Side-chain swaps in a nanobody designed against a Paenibacillus DUF1048 protein

The target was a DUF1048 domain-containing protein from Paenibacillus, possibly just one domain of it.

Target sequence: MTLRDIFEGKKKWRAHVARVKALPREYQTVYAEIQKYLFKAGPAEVTEGNDLLAGILDLFEEGAGMGKGVLEVTGRDVAAFCDDLIKESSL

Its site was largely helical and combined nonpolar residues, including leucines, a methionine and a phenylalanine, with several acidic side chains. The binder was a 126-residue nanobody that met this surface mainly through its three variable loops, CDR1, CDR2 and CDR3.

Starting binder sequence: QVQLVESGGGLVQAGGSLRLSCAASGRSIRFYAMGWFRQAQGKEREFVATIKRSRGSTYYTNSVKGRFTISRDDATNTVYLQMNSLKPEDTAIYYCAATFLNPNTILDEESQYNYWGQGTQVTVSS

Backbone model:
Amino acid sequence: MTLRDIFEGKKKWRAHVARVKALPREYQTVYAEIQKYLFKAGPAEVTEGNDLLAGILDLFEEGAGMGKGVLEVTGRDVAAFCDDLIKESSL
Amino acid sequence: QVQLVESGGGLVQAGGSLRLSCAASGRSIRFYAMGWFRQAQGKEREFVATIKRSRGSTYYTNSVKGRFTISRDDATNTVYLQMNSLKPEDTAIYYCAATFLNPNTILDEESQYNYWGQGTQVTVSS
Repeated sequence: MTLRDIFEGKKKWRAHVARVKALPREYQTVYAEIQKYLFKAGPAEVTEGNDLLAGILDLFEEGAGMGKGVLEVTGRDVAAFCDDLIKESSL
Repeated sequence: QVQLVESGGGLVQAGGSLRLSCAASGRSIRFYAMGWFRQAQGKEREFVATIKRSRGSTYYTNSVKGRFTISRDDATNTVYLQMNSLKPEDTAIYYCAATFLNPNTILDEESQYNYWGQGTQVTVSS
């Protein structure tokens, strides 16, 4: 299961990729790690109408737009950030 | 952009209780820490309570500890402030606030919060 499959089409996938590439480098690095982490943790949660990655991208755009570092947004423990969001999805 | 609307304020006698609600829209509050602030007439807005998104850790200003409880229901996109044993000095406009920040420090400063509601009046009579 790929991120392309999650977005269900070339147009949505290209728009998503463009948004990620517009982030500051540090945000792009952490976003890529989050993608890998979430894919391992539960592809079904990522692909079955759960907009978790889209919500994280929105959050990163907010933080970057206000000049915040990516770890100020996620906290120092990025895996814990992901785990907390996964818990909310599985409810 | 998250939008916040408070409700549940009103007039209550000292010793009474009120429950404030903060309905969020536009985005899920699962991505935010949430807080309550209050502003009495002629005073600066002050911190009341905060609840982090991670594990729901809470923190309260000293004057409300043991009387107020902040909680969140991410499924209904709502934050609550249960206020018990109310005192006349609790009279204020109460504001719901949200932040996307996750610092190691306590989220008890107004400048840490990015989104604000318009407030709901709480009046506690003697």

Residues are numbered sequentially along each chain, without an antibody numbering scheme. Every structure and effect described here came from computational prediction, and none was measured. Each candidate was made from, and compared with, the best design up to that point, called the incumbent. All swaps were in the binder.

Candidate 1. Histidine in place of Asn114, in CDR3, was predicted to be harmless. Both side chains rested against the target's Met66, so the ring apparently offered nothing beyond what the amide supplied. The starting design remained the incumbent.

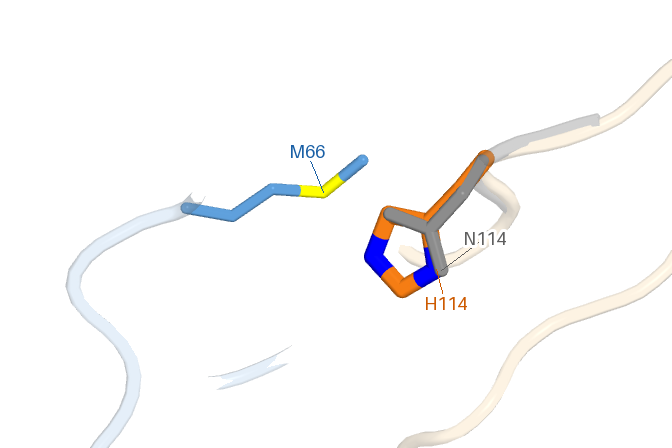
Histidine in place of Asn114 beside the target's Met66, with the old side chain gray, the new one orange and target residues blue. Dashes in these pictures mark polar contacts in a single prediction; the text counts only contacts that most of the models share.

Candidate 2. With methionine in place of Phe31 (CDR1), serine in place of Arg55 (CDR2) and isoleucine in place of Asn104 (CDR3), the design scored far below the incumbent. It could not be placed reliably on the target. Phe31 had covered the target's Leu52, Gly55, Leu59 and Leu85, whereas Arg55 had sat near the similarly charged Lys87 and Asn104 had only grazed Arg76. Losing a rigid ring from that nonpolar patch was the likeliest cause, though it was not tested alone.

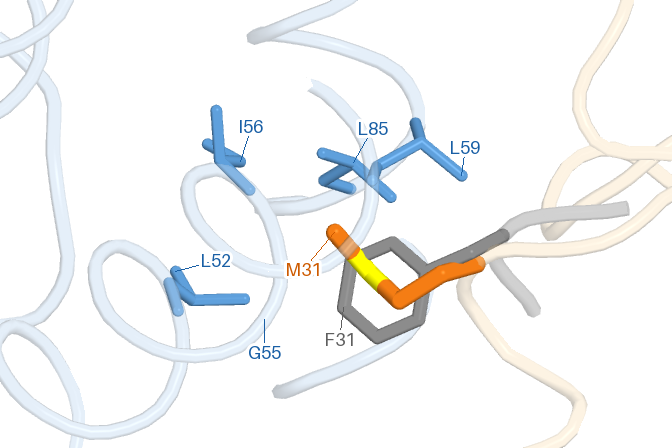
Methionine in place of Phe31, with the target's Leu52, Gly55, Ile56, Leu59 and Leu85.

Candidate 3. Arginine in place of Tyr32, in CDR1, made the modelled interaction much weaker. The tyrosine had hydrogen-bonded to the target's Glu62. Arginine could in principle have paired with that acid, but the binder shifted and left it loosely near the target's Val73, Phe81 and Asp84. Despite new contacts elsewhere, the binder's Phe31 lost Gly55 and Leu59, suggesting that Tyr32 helped seat the whole loop.

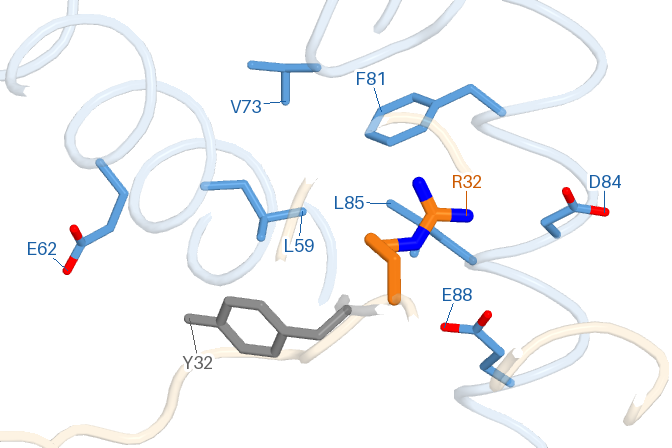
Arginine in place of Tyr32, with target residues including Glu62, Val73, Phe81 and Asp84.

Candidate 4. Lysine in place of Arg27 and isoleucine in place of Arg30, both in CDR1, with asparagine in place of Tyr115 in CDR3, scored level with the incumbent. Arg27's salt bridge and Tyr115's hydrogen bond to the target's Glu62 both disappeared, and Lys27 only brushed Asp58. Position 30 traded a hydrogen bond to the target's Leu85 backbone for contact with Glu88. These bonds seemed dispensable in this combination, perhaps because position 27 stayed positive near the acids. The swaps were not retained.

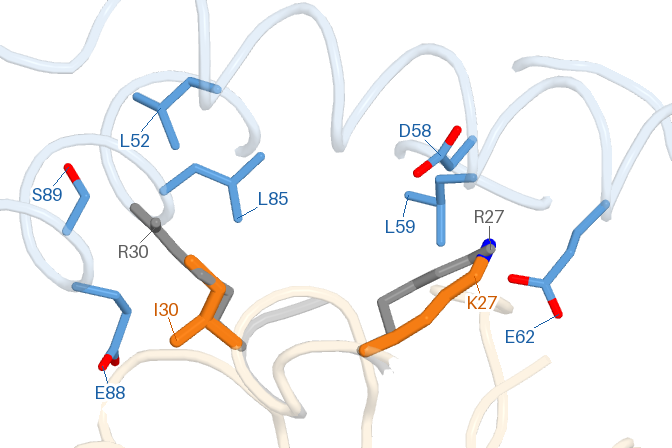
Isoleucine in place of Arg30 and lysine in place of Arg27, with target residues including Asp58, Glu62, Leu85 and Glu88.

Candidate 5. Isoleucine in place of Phe31, serine in place of Arg53 (CDR2) and threonine in place of Tyr115 left the design far less likely to bind, by the model. No dependable arrangement of the complex emerged. Arg53 had lain against the target's Phe81 and hydrogen-bonded to the Val73 backbone. With Phe31 shrinking and Tyr115's bond to Glu62 also at stake, all three loops were altered, and no single swap could be blamed.

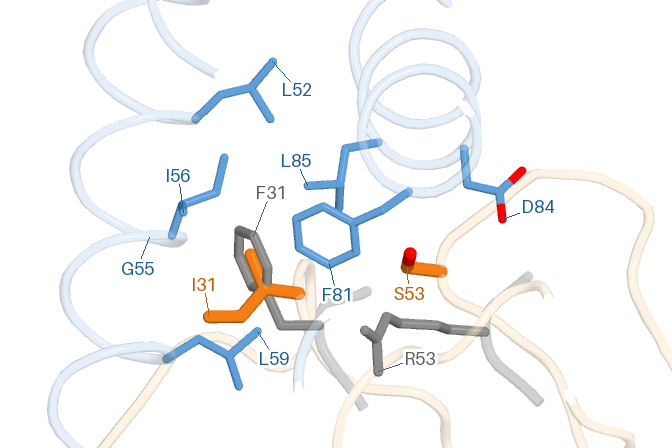
Isoleucine in place of Phe31 and serine in place of Arg53, with target residues including Leu52, Leu59, Phe81 and Leu85.

Candidate 6. Serine in place of Arg53, aspartate in place of Leu101 (CDR3) and histidine in place of Asn104 were together predicted to be very harmful. Ser53 no longer reached the target's Val73 or Phe81, and Asp101 gave up leucine's contact with Lys68. Although His104 met the target's Asp77, the binder's Asn102 lost its hydrogen bonds to the backbone of Glu72 and Thr74. A short side chain and a charge were probably poor substitutes beside this partly nonpolar surface.

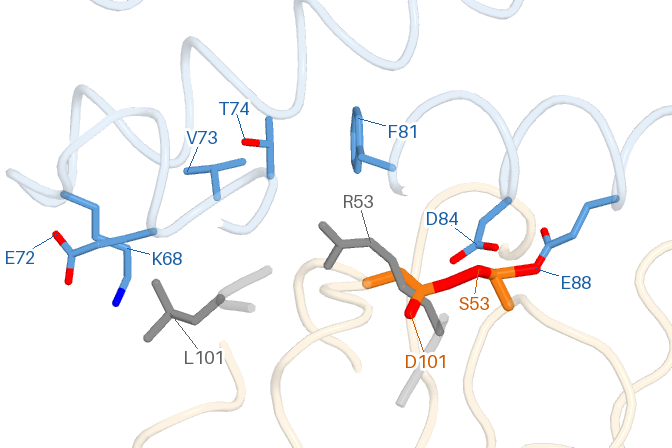
Serine in place of Arg53 and aspartate in place of Leu101, with target residues including Lys68, Val73, Thr74 and Phe81.

Candidate 7. The modelled interaction became far weaker with tyrosine in place of Phe100, valine in place of Asn102 and histidine in place of Pro103, all in CDR3. Tyr100 kept much of phenylalanine's footprint but lost the target's Gly63 and Lys68. Val102 still touched the target's Thr74 without either of asparagine's hydrogen bonds, and His103 had no lasting partner. Valine has no polar side-chain group and removing proline can reshape a loop, so several explanations remained open.

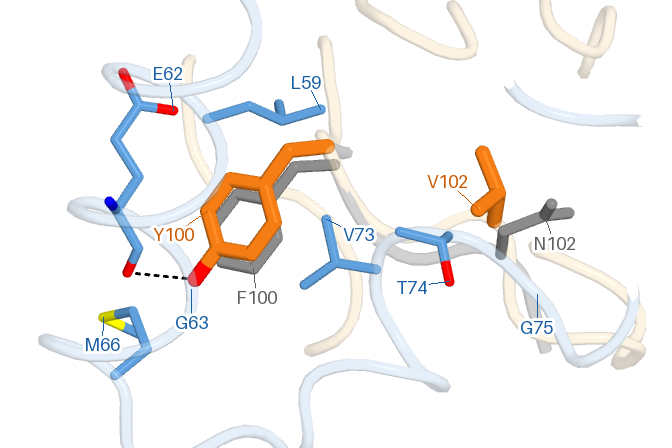
Tyrosine in place of Phe100 and valine in place of Asn102, with target residues including Leu59, Met66, Val73 and Thr74.

Candidate 8. A design with lysine in place of Arg53, alanine in place of Leu101 and arginine in place of Asn114 scored below the incumbent. Lys53 moved from the target's Val73 and Phe81 to Asp84 and Leu85, Ala101 lost Lys68, and Arg114 kept Met66. As in candidate 6, changing positions 53 and 101 together cost the binder's Asn102 its hydrogen bonds, hinting that one or both helped position CDR3.

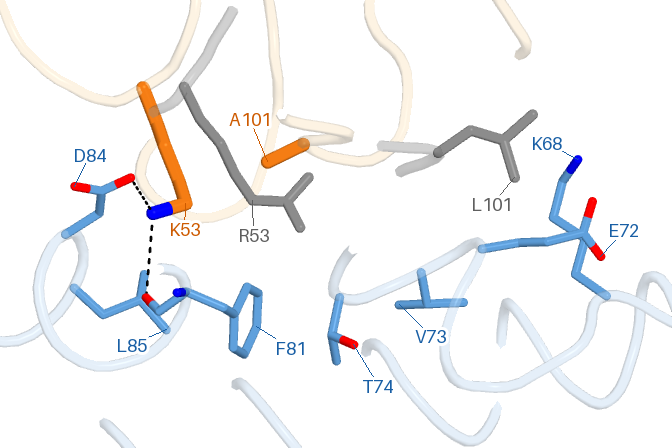
Lysine in place of Arg53 and alanine in place of Leu101, with target residues including Lys68, Val73, Phe81 and Asp84.

Candidate 9. Phenylalanine in place of Tyr32, aspartate in place of Asn114 and arginine in place of Tyr115 were predicted to be harmful as a set. Lacking the hydroxyl, Phe32 lost the hydrogen bond to the target's Glu62 and held no other contact. Asp114 brought a negative charge near the same glutamate. Arg115 formed a salt bridge with it, which apparently did not offset the other changes.

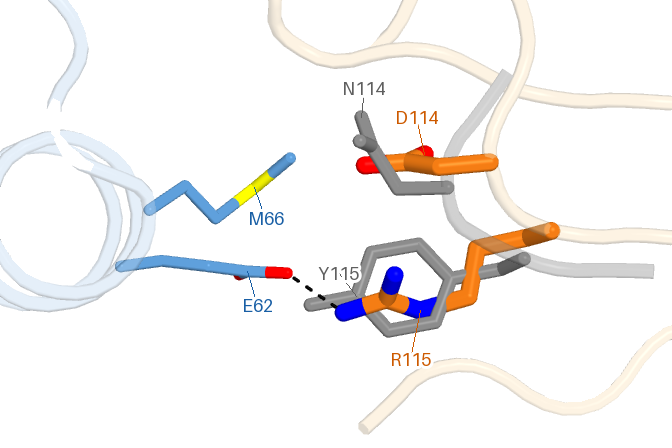
Aspartate in place of Asn114 and arginine in place of Tyr115, with the target's Glu62 and Met66.

Candidate 10. Alanine in place of Thr58, in CDR2, left the modelled interaction essentially unchanged. Neither side chain made lasting contact with the target, as suited a position outside the interface. The incumbent stood.

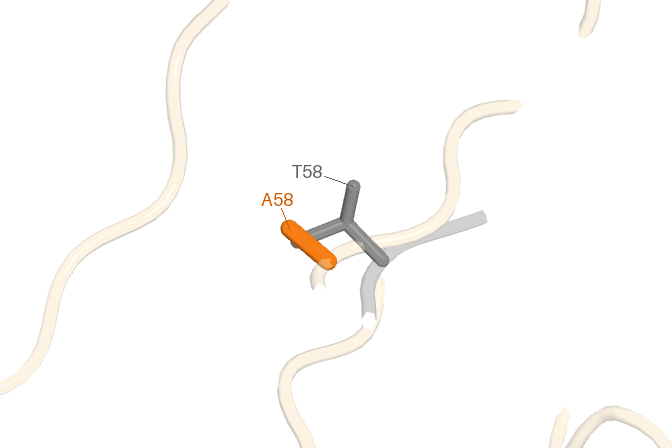
Alanine in place of Thr58, with no target residue near enough to be drawn.

Candidate 11. With alanine in place of Asn104, the design was about as likely to bind as the incumbent, by the model. Only a glancing contact with the target's Arg76 was lost. Elsewhere, the binder's Arg27 gained a salt bridge to Asp58 and its Tyr32 touched Leu59, without evident benefit. The swap was not carried forward.

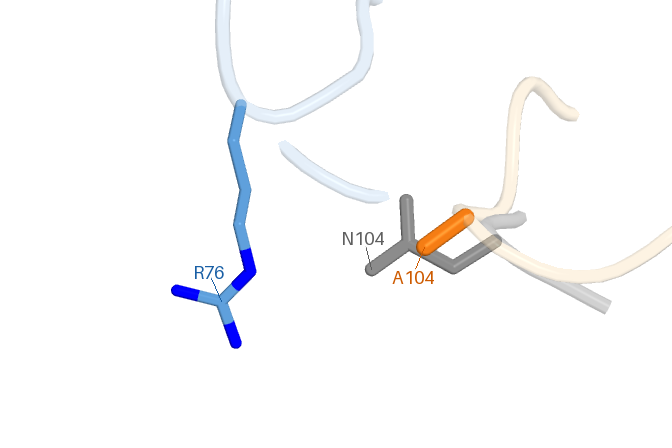
Alanine in place of Asn104, with the target's Arg76.

Candidate 12. Valine in place of Phe100 made the modelled interaction stronger. The ring had spread over the target's Leu59, Glu62, Gly63, Met66, Lys68 and Val73, while valine touched only Leu59 and Met66. The binder's Tyr115 now reached Met66 as well. A compact, branched side chain may have fitted this nonpolar spot with less crowding, despite its smaller footprint. This candidate became the incumbent.

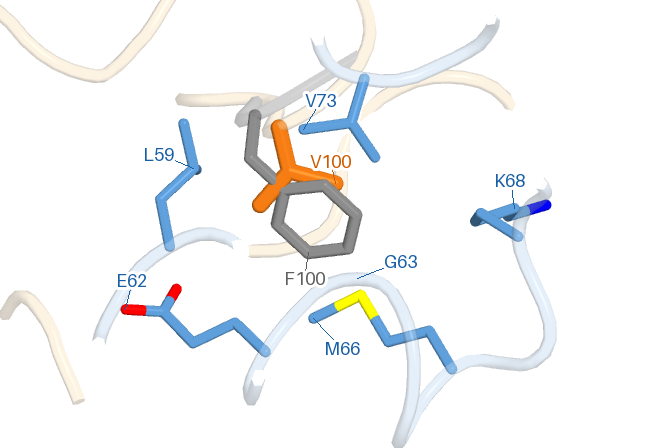
Valine in place of Phe100, with target residues including Leu59, Glu62, Met66 and Val73.

Candidate 13. Valine in place of Ala33 (CDR1), leucine in place of Arg53 and glycine in place of Ser54 (CDR2) were together predicted to be helpful. Leu53 gave up the hydrogen bond to the target's Val73 but lay against Phe81 and Asp84, plausibly a good nonpolar match for the aromatic ring. Gly54 lost serine's hydrogen bond to Asp84, and position 33 stayed clear of the target. The binder's Tyr32 gained contact with Leu59, and its Asn102 added a backbone hydrogen bond to Gly75. The credit could not be divided, and all three swaps joined Val100 in the new incumbent.

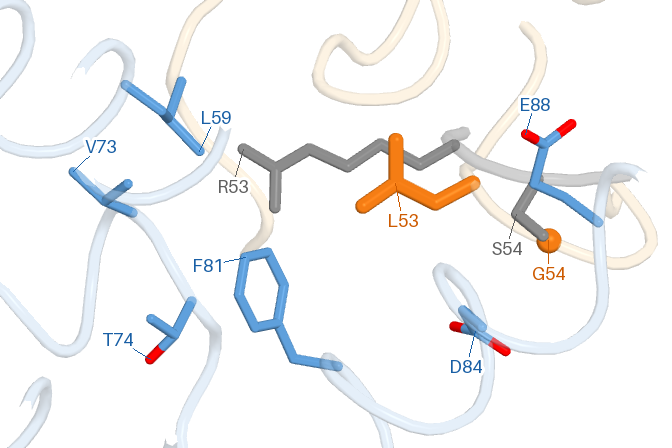
Leucine in place of Arg53 and glycine in place of Ser54, with target residues including Val73, Phe81 and Asp84.

Candidate 14. Asparagine in place of Arg27 scored far below the incumbent. By this stage the arginine formed salt bridges with both Asp58 and Glu62 of the target. The short, neutral asparagine held no target contact, and the binder shifted. Given that lysine had been tolerated in candidate 4, a long, positive side chain seemed to be what mattered.

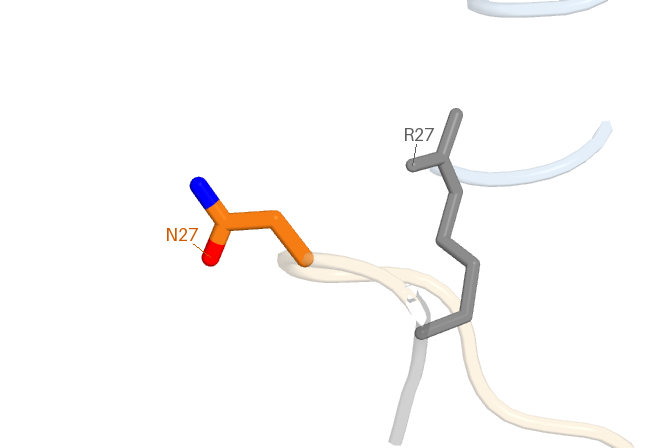
Asparagine in place of Arg27, with the old binder laid onto the new pose and no target residue close enough to be drawn.

Candidate 15. Threonine in place of Gly54, phenylalanine in place of Val100 and serine in place of Tyr115 made binding much less likely, by the model. Thr54, like glycine, only skimmed the target's Asp84. Phe100 recovered most of its old footprint, while Ser115 lost both Glu62 and Met66 on the target. The result agreed with the preference for valine seen in candidate 12, although the other swaps may have added to the loss.

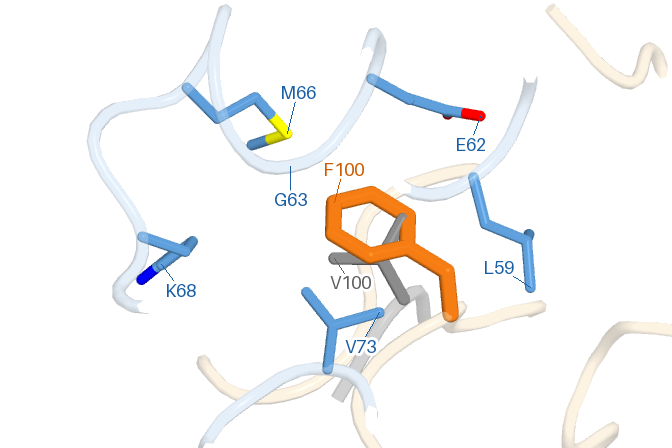
Phenylalanine in place of Val100, with target residues including Leu59, Glu62, Met66 and Val73.

Candidate 16. Tryptophan in place of Arg27, phenylalanine in place of Tyr32 and tyrosine in place of Gly54 were predicted to be strongly harmful. The model settled on no trustworthy complex. The swaps removed the charge that paired with the target's Asp58 and Glu62, deleted a hydroxyl bonded to Glu62, and added bulk near Asp84. Any of these could have contributed.

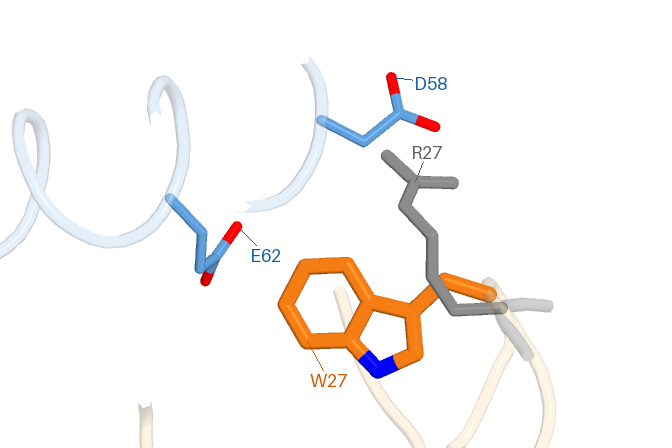
Tryptophan in place of Arg27, with the target's Asp58 and Glu62.

Candidate 17. Isoleucine in place of Tyr32 weakened the modelled interaction greatly. The binder's position became too uncertain to assign new contacts. Tyrosine had both lain against the target's Leu59 and hydrogen-bonded to Glu62. Isoleucine was nonpolar but lacked the flat ring and the hydroxyl, and the results with arginine and phenylalanine were consistent with a need for both.

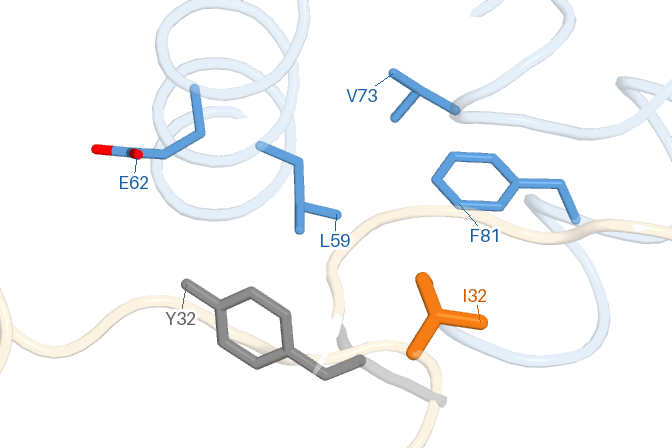
Isoleucine in place of Tyr32, with the target's Leu59, Glu62, Val73 and Phe81.

The best design overall was candidate 13, carrying Val33, Leu53, Gly54 and Val100. It scored far above the starting design, and its interface was predicted with confidence.

Final binder sequence: QVQLVESGGGLVQAGGSLRLSCAASGRSIRFYVMGWFRQAQGKEREFVATIKLGRGSTYYTNSVKGRFTISRDDATNTVYLQMNSLKPEDTAIYYCAATVLNPNTILDEESQYNYWGQGTQVTVSS

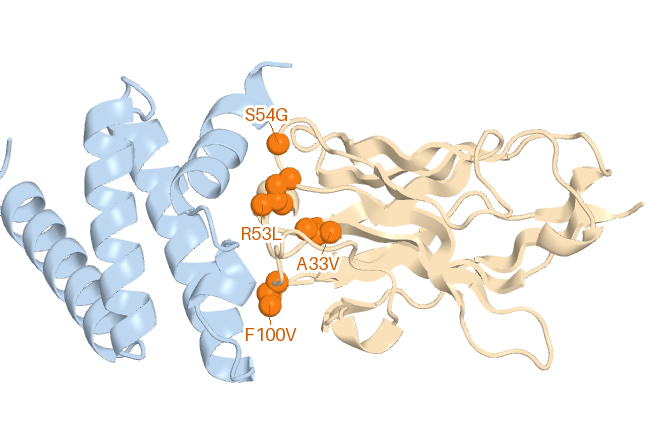
The whole final complex, with the target pale blue, the binder pale orange and the side chains that differ from the start as orange spheres.

The predictions favored a binder that covered the target's nonpolar surface with well-fitted side chains and answered its acids with a positive charge and hydrogen-bond donors. In CDR1, they most clearly favored a long, basic residue at position 27, facing the target's Asp58 and Glu62, and tyrosine at 32, spanning Leu59 and Glu62. The binder's Phe31 lay across Leu52, Gly55, Ile56 and Leu85 and appeared worth keeping, though it was only replaced alongside other swaps. In CDR2, leucine at 53 against the target's Phe81 was favored in combination with Gly54 and Val33.

In CDR3, the predictions preferred compact valine to an aromatic ring at position 100, against the target's Leu59 and Met66. Evidence from combined swaps supported keeping Leu101 beside the target's Lys68, and Asn102 hydrogen-bonded to the backbone of Glu72, Thr74 and Gly75. The binder's Arg30 and Tyr115 added hydrogen bonds but were replaceable in one combination, and positions 58, 104 and 114 each tolerated a modest change.

The model argued against removing the charge at 27 or replacing Tyr32 and, less directly, against serine at 53, an acid near the target's Glu62, or swaps that disturbed Asn102's hydrogen bonds. A broader footprint did not by itself mean stronger predicted binding.